# Mutating an antibody Fv against ribosomal protein bS6

The target is small ribosomal subunit protein bS6 from *Dictyoglomus turgidum*.

Target sequence: MRKYEIMCLISPELSEEDFKTLYEGIQQDIQNLGGEVQNVDVWGKRTLAYPVKKFTEGYYVVMNFLFPQTQLPEFERRLKLREKLLRYMITLLEKEE

Starting Fv, numbered sequentially along each chain: VH: QVQLQQSGPRLVRPSQTLSLTCAISGDSLSNRINFGSWIRQSPSRGLEWLGRTMLGGSSSNDYAVSVKSRITVNPDTSRNQFTLQLNSVTPEDTALYYCARGPLLYSSFSIIFEYWGQGTLVTVSS VL: QSALTQPASVSGSPGQSITISCTGTSSDIGGYDGVSWYQQHPDKAPKVLLYEVSKRPSGVSSRFSGSKSGNTASLTISGLQAEDQADYHCSSFRGIRYQVFGGGTKLTVL

Folding the sequences together gives this model.
Amino acid sequence: MRKYEIMCLISPELSEEDFKTLYEGIQQDIQNLGGEVQNVDVWGKRTLAYPVKKFTEGYYVVMNFLFPQTQLPEFERRLKLREKLLRYMITLLEKEE
Amino acid sequence: QVQLQQSGPRLVRPSQTLSLTCAISGDSLSNRINFGSWIRQSPSRGLEWLGRTMLGGSSSNDYAVSVKSRITVNPDTSRNQFTLQLNSVTPEDTALYYCARGPLLYSSFSIIFEYWGQGTLVTVSS
Amino acid sequence: QSALTQPASVSGSPGQSITISCTGTSSDIGGYDGVSWYQQHPDKAPKVLLYEVSKRPSGVSSRFSGSKSGNTASLTISGLQAEDQADYHCSSFRGIRYQVFGGGTKLTVL
């Protein structure tokens, strides 16, 4: 198990309720693939520096989680199926600096 | 225009706490995620990012590993400011300290240091 | 020691092109497109010159261009002018929450 962080940009078309359902669905995927969510930091709906797929806004959420590295390809496969997840970035956090 | 004005002492004794304030003025509200950061500069180290706090939002603070045990960066939304506290300073903490502000860019998830304060030269000596 | 490696100094004559390199690792420059460049004149705060590798803020001359390949980012200044004499700093994300700078490059215009 390694420590990861994911930052998500989610479609502004979603209601606050549907936004929560989406990132809770991502949390469930983490758990189902053998991981553990340690923190969820909701940054909310924000203006984008320039448009993404015609949107000028988007929801941001950041999650910290423990996860088996061997399951990352399957996790990303599931993430890419989520049409309302506009962008994401996964970062490995276990390196000491 | 957004302007950052720094204030704080310029001489600090070893083992004491360095405290600086960055006051923000002007209209830059685009509802973008913005971070207030502290960056210092010395001849031996060049520019060194120290840490950041999210302005006007979630409690998100991140600190450089080199100072993580000694640093605190706090927003002060009531005064439209953010602060630096660096504990247990040594002469190696002598530097020109800058505050900076900038948005998070969604495409790279990076922060631009778009606005900078005037700089405060802080000397740590007995 | 800076996290990103830049040459300590470069020089060029007016009208020439020069390139400043910034080398990191797969954990920063190689892994992220969050590379920025800052210009700093003497006794002034740094000013953003490029962001996201190659993008210019409004008001920055098209003489400044940027690129990256692998773990190395590059700033190119074409048509060198006397006012380009300054320090140049590269910066990159290292993970979502951390920022690193290069050691800086002093550009002398001869």

All structures and binding effects here come from computation, not experiment.

## Step 1

Light-chain Y32→T in CDR-L1 and E52→L in CDR-L2 score about level with the starting design, which remains the reference. The small threonine gives up the tyrosine's packing on target M89, and light-chain I96 also loses that methionine. Position 52 makes no stable contact with either side chain. These M89 contacts appear dispensable here.

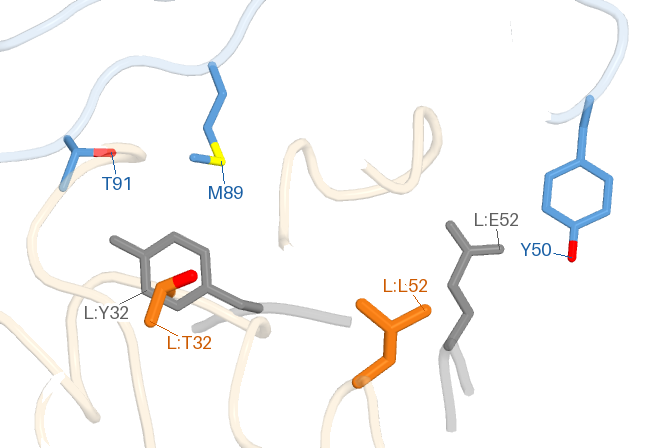
Light-chain Y32→T and E52→L near target Y50, M89 and T91, with old side chains gray, new ones orange and target residues blue. Throughout, dashed lines are the polar contacts of just the one model drawn; the discussion ignores those that don't recur across predictions.

## Step 2

Light-chain K55→A in CDR-L2 and R97→P in CDR-L3 are expected to hurt. In the reference, K55 has no lasting contact, while R97 forms a salt bridge with target E5. The variant cannot be placed reliably. Proline removes the charge and constrains the backbone, making it the likelier cause, though its effect is not isolated.

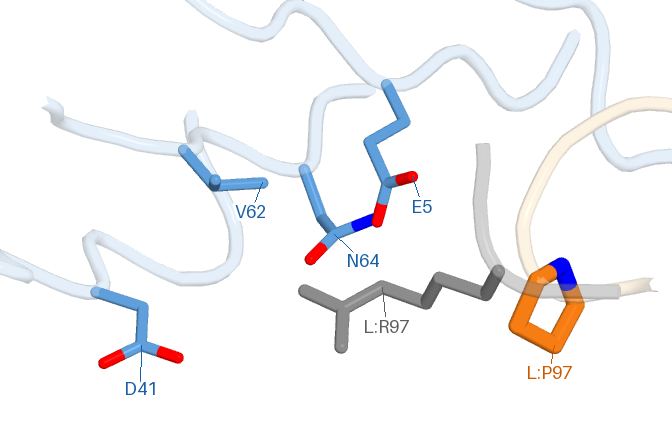
Light-chain R97→P, overlaid on the reference pose beside target E5, D41, V62 and N64.

## Step 3

Pairing heavy-chain I33→R in CDR-H1 with F109→Y in CDR-H3 is inferior by the score. In the reference, I33 lies against target W43, R46 and Y60, and F109 against target M7, Y60, Y88 and M89. The new pose is uncertain. A positive charge beside target R46 or a hydroxyl in a largely nonpolar site could each be responsible.

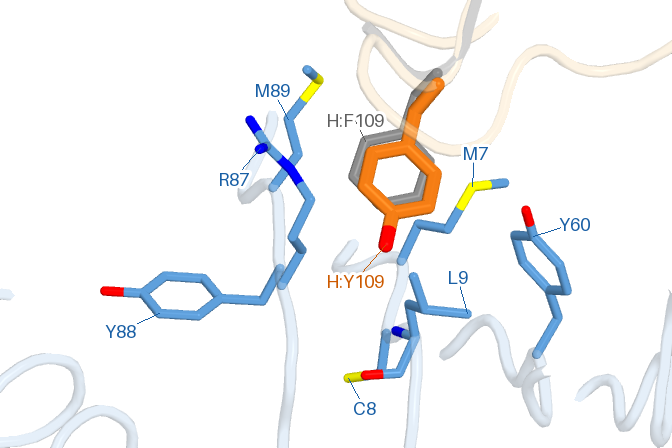
Heavy-chain F109→Y, superimposed on the reference pose among target M7, Y60, Y88 and M89.

## Step 4

Heavy-chain R32→D in CDR-H1 and F109→L make little predicted difference and are not kept. Aspartate retains contact with target A49 but not T47. Leucine still meets target M7 and M89 but misses Y60 and Y88, and light-chain I96 leaves M89. A smaller hydrophobic residue seems tolerable at 109, at least in this pairing.

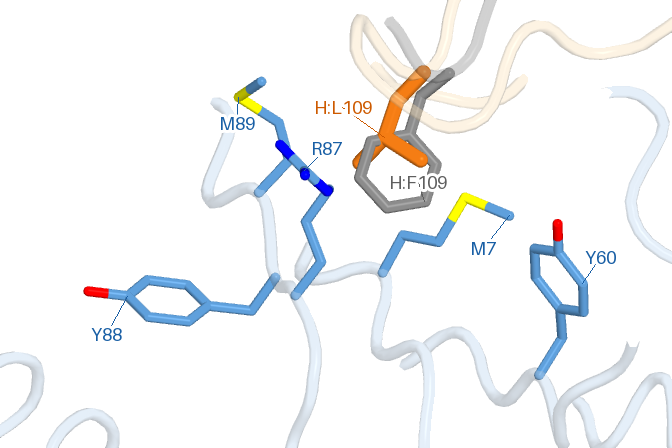
Heavy-chain F109→L with target M7, Y60, R87, Y88 and M89.

## Step 5

Heavy-chain I33→T and F35→Y, both in CDR-H1, are expected to hurt. Both original residues rest on target W43, with I33 also reaching target R46 and Y60. No trustworthy pose emerges for the variant, but each mutation adds a hydroxyl, which may suit this aromatic surface poorly.

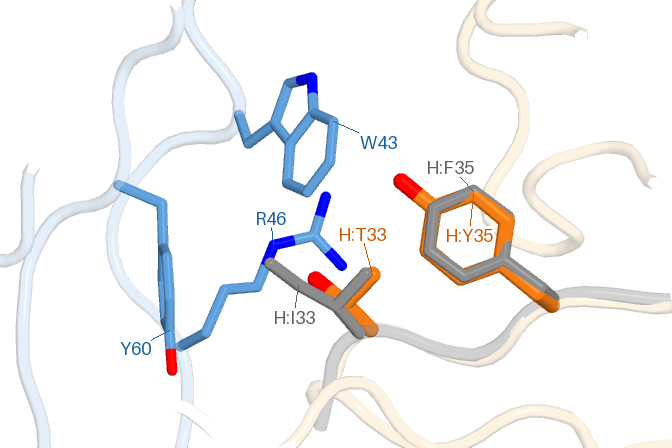
Heavy-chain I33→T and F35→Y, laid over the reference pose near target W43, R46 and Y60.

## Step 6

Heavy-chain S60→R in CDR-H2 is far superior by the score and becomes the reference. Serine only grazes target D41 and W43, whereas arginine lies against W43 and forms a salt bridge with target E5. Its long stem and charged tip plausibly suit an aromatic ring with an acid nearby.

CDR-H3 also gains contacts: heavy-chain P103 meets target A49, L105 meets target Y50, and Y106 forms a backbone-to-backbone hydrogen bond with A49. Heavy-chain F35 comes away from W43.

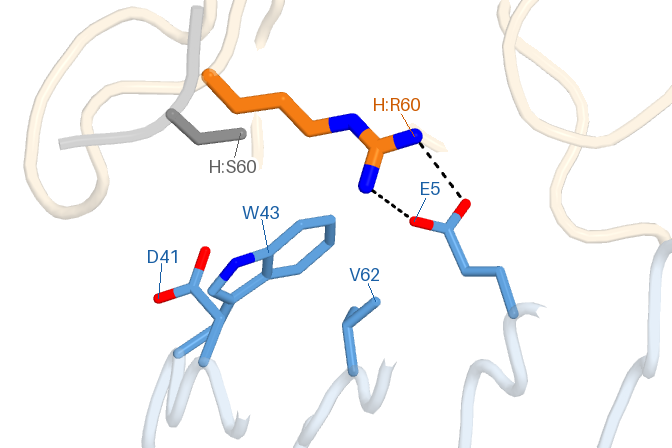
Heavy-chain S60→R with target E5, D41, W43 and V62.

## Step 7

Heavy-chain L29→D in CDR-H1 and S107→Q in CDR-H3 are expected to help, and both carry forward. Position 29 has no consistent contact before or after. The longer glutamine settles against target R87, which serine only brushes. Heavy-chain Y106 trades its hydrogen bond to target A49 and its packing on target V52 for a hydrogen bond to the V52 backbone. Either mutation could account for the gain.

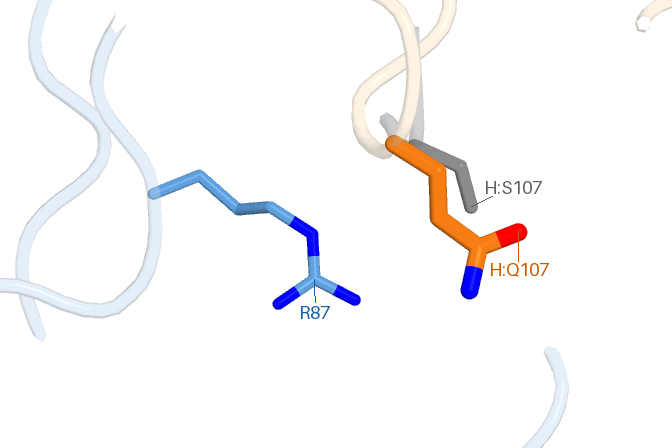
Heavy-chain S107→Q beside target R87.

## Step 8

Light-chain I96→M in CDR-L3 leaves the score essentially unchanged, so the reference stands. Isoleucine touches target E5 and T91, and the longer, flexible methionine adds I6, M7 and M89. The contacts do not explain why this wider reach brings no benefit.

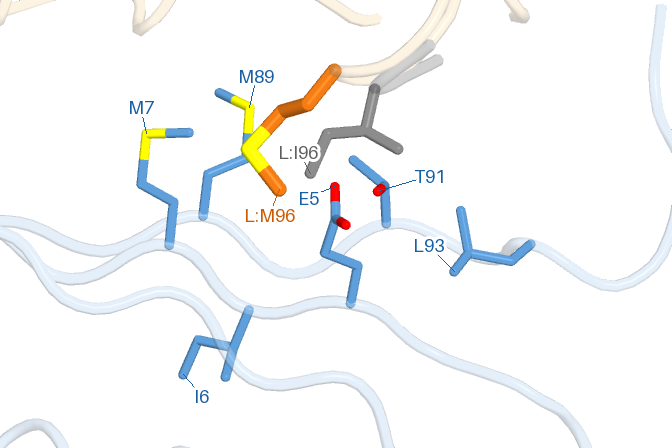
Light-chain I96→M among target E5, I6, M7, M89 and T91.

## Step 9

With light-chain F93→R in CDR-L3, the design is inferior by the score. Both side chains contact target M89. Light-chain Y98 picks up target E96, while heavy-chain S58 loses target W43. A charged group is probably a poorer neighbor for methionine than a nonpolar ring, even though the contact persists.

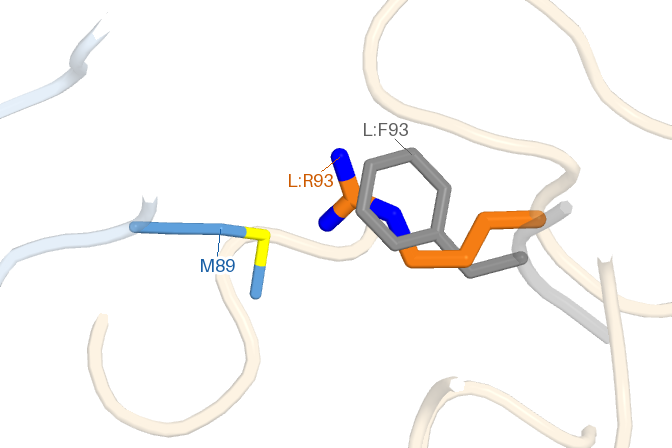
Light-chain F93→R next to target M89.

## Step 10

Light-chain F93→M with I96→L is superior by the score, giving a new reference. M93 keeps the contact with target M89. L96 retains target T91 and exchanges the acidic E5 for M7 and M89. A better hydrophobic match to these methionines is a reasonable explanation, but neither mutation is tested alone, and reaching them did not suffice in step 8.

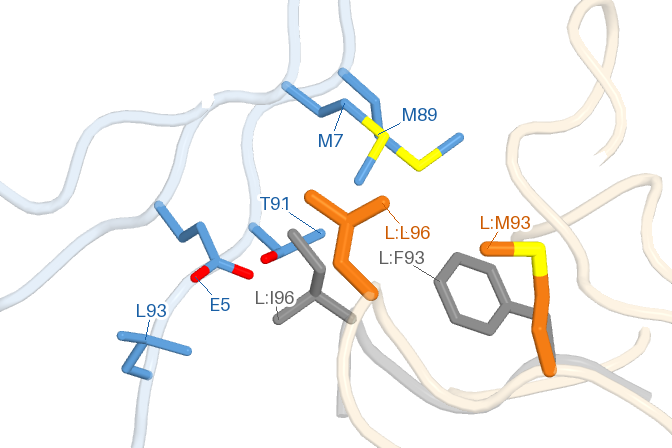
Light-chain F93→M and I96→L with target E5, M7, M89 and T91.

## Step 11

Heavy-chain R32→N is expected neither to help nor to hurt, and is not adopted. Arginine's packing on target T47 and A49 gives way to a backbone hydrogen bond with T47, and light-chain Y32 gains target T91. Together with step 4, this suggests that heavy-chain position 32 does not need a positive charge.

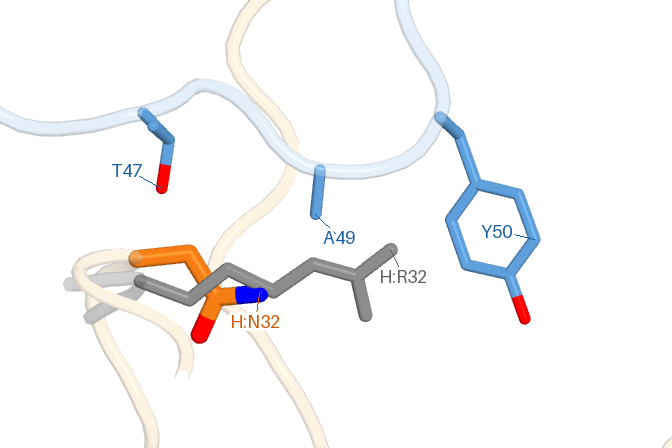
Heavy-chain R32→N near target T47, A49 and Y50.

## Step 12

The reversion heavy-chain R60→S is expected to hurt, so arginine stays. The salt bridge to target E5 and the packing on target W43 both disappear, and serine offers nothing stable in return. This supports step 6 in a changed sequence background.

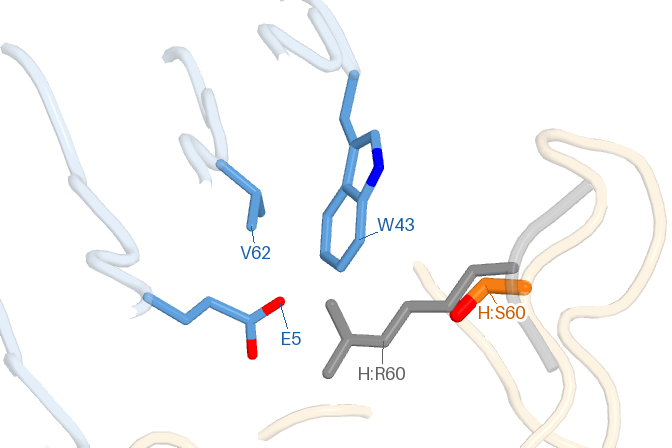
Heavy-chain R60→S with target E5, W43 and V62.

## Step 13

Heavy-chain L104→F in CDR-H3 plus light-chain Y51→W in the framework proves inferior by the score. Phenylalanine keeps target M7 and Y60 and adds W43, but tryptophan loses the tyrosine's contact with target Y50.

Heavy-chain F109 slips off target L9 and Y60, and heavy-chain Y106 now touches target V52 without hydrogen bonding to it. Gains elsewhere, including a hydrogen bond from heavy-chain R32 to the target L48 backbone, do not compensate. Extra bulk at either position may disturb how CDR-H3 sits.

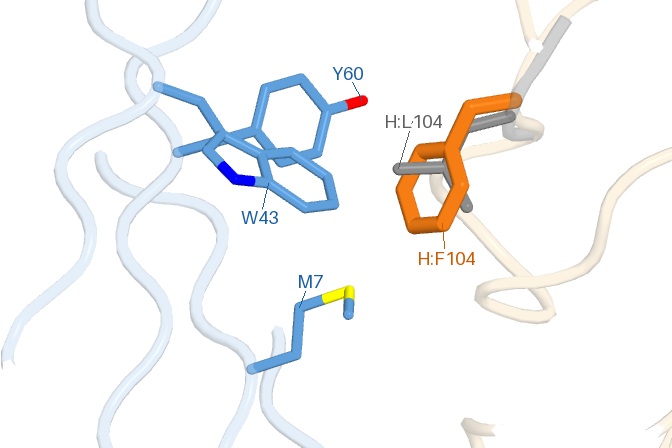
Heavy-chain L104→F beside target M7, W43 and Y60.

## Step 14

In CDR-H1, heavy-chain N31→D and I33→Q are expected to hurt. Aspartate preserves the backbone pairing with target T47 but loses the hydrogen bond to the target K45 backbone and the packing on R46. Unlike asparagine, its charged side chain cannot donate a hydrogen bond.

Glutamine stays on target W43 and R46, hydrogen bonding to the latter, but leaves Y60. Heavy-chain F35 and L104 gain W43 as R60 loses it, and heavy-chain Y106 releases target P51 and V52. The cost could come from either mutation.

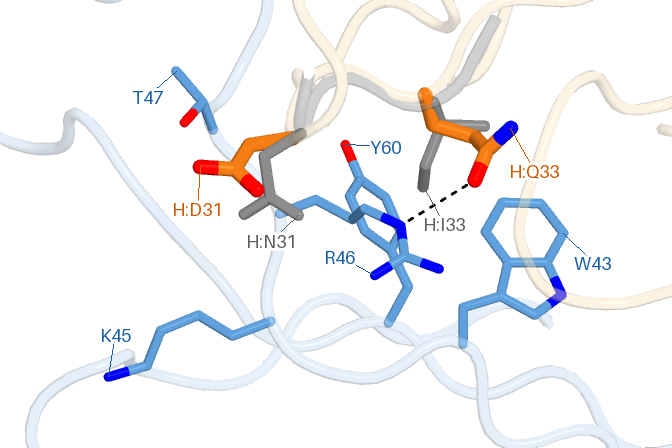
Heavy-chain N31→D and I33→Q with target W43, K45, R46, T47 and Y60.

## Step 15

Heavy-chain N31→W with light-chain Y32→M is far inferior by the score. Tryptophan holds only the backbone pairing with target T47, giving up K45 and R46. Light-chain M32 still touches target M89, although light-chain M93 no longer does. Since replacing light-chain Y32 was tolerated in step 1, suspicion falls on the bulky tryptophan, without proof.

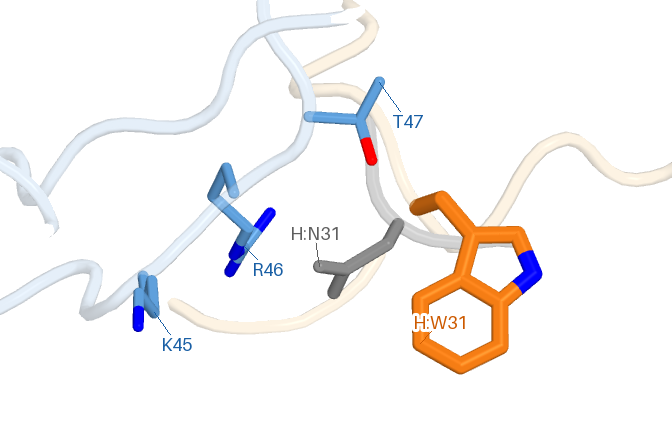
Heavy-chain N31→W near target K45, R46 and T47.

## Step 16

Heavy-chain S58→N in CDR-H2 roughly ties with the reference and is not kept. Asparagine maintains serine's hydrogen bond to target D41, adds others to target R46 and the V42 backbone, and touches W43. The cost of stripping water from these polar groups may offset the new bonds.

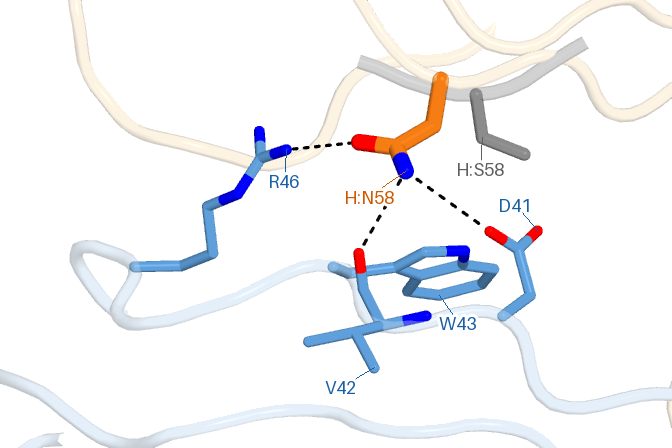
Heavy-chain S58→N with target D41, V42, W43 and R46.

## The resulting design

The best design is the reference from step 10, far superior to the start by the score and with a confidently predicted interface. It carries heavy-chain L29→D, S60→R and S107→Q, and light-chain F93→M and I96→L.

Final sequence: VH: QVQLQQSGPRLVRPSQTLSLTCAISGDSDSNRINFGSWIRQSPSRGLEWLGRTMLGGSSRNDYAVSVKSRITVNPDTSRNQFTLQLNSVTPEDTALYYCARGPLLYQSFSIIFEYWGQGTLVTVSS VL: QSALTQPASVSGSPGQSITISCTGTSSDIGGYDGVSWYQQHPDKAPKVLLYEVSKRPSGVSSRFSGSKSGNTASLTISGLQAEDQADYHCSSMRGLRYQVFGGGTKLTVL

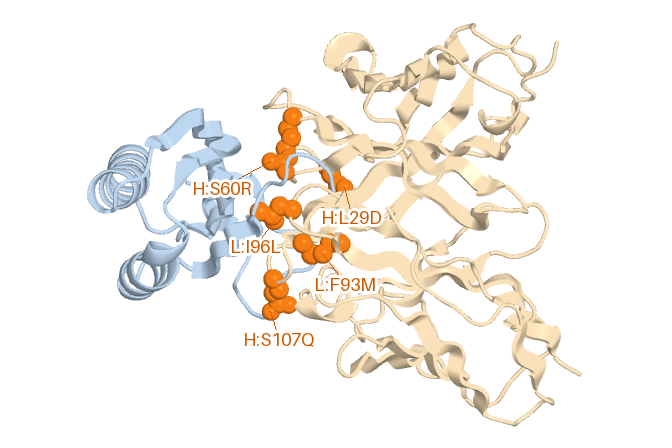
The whole final complex, with the target pale blue, the binder pale orange and side chains that differ from the start as orange spheres.

## What this target wants from a binder

The predictions favor positive charge at target E5. The clearest evidence is for arginine at heavy-chain 60, which also covers target W43. Light-chain R97 bridges to the same acid.

Around target M7, Y60 and M89, they favor nonpolar side chains: heavy-chain L104 and F109, and light-chain M93 and L96. Heavy-chain I33 and M54 extend this packing onto target W43.

Along the target's K45 to V52 stretch, the favored design uses heavy-chain N31 and Y106 for hydrogen bonds to the backbone. It surrounds target Y50 with heavy-chain L105, I112 and E114 and light-chain Y51.

The predictions disfavor serine at heavy-chain 60 and arginine at light-chain 93. Paired mutations also argue, less directly, against polar residues at heavy-chain 33, aspartate or tryptophan at heavy-chain 31, proline at light-chain 97, and enlarging heavy-chain 104 and light-chain 51 together. Extra contacts alone do not ensure stronger predicted binding, so choose side chains that match the local chemistry while preserving the existing salt bridges and packing.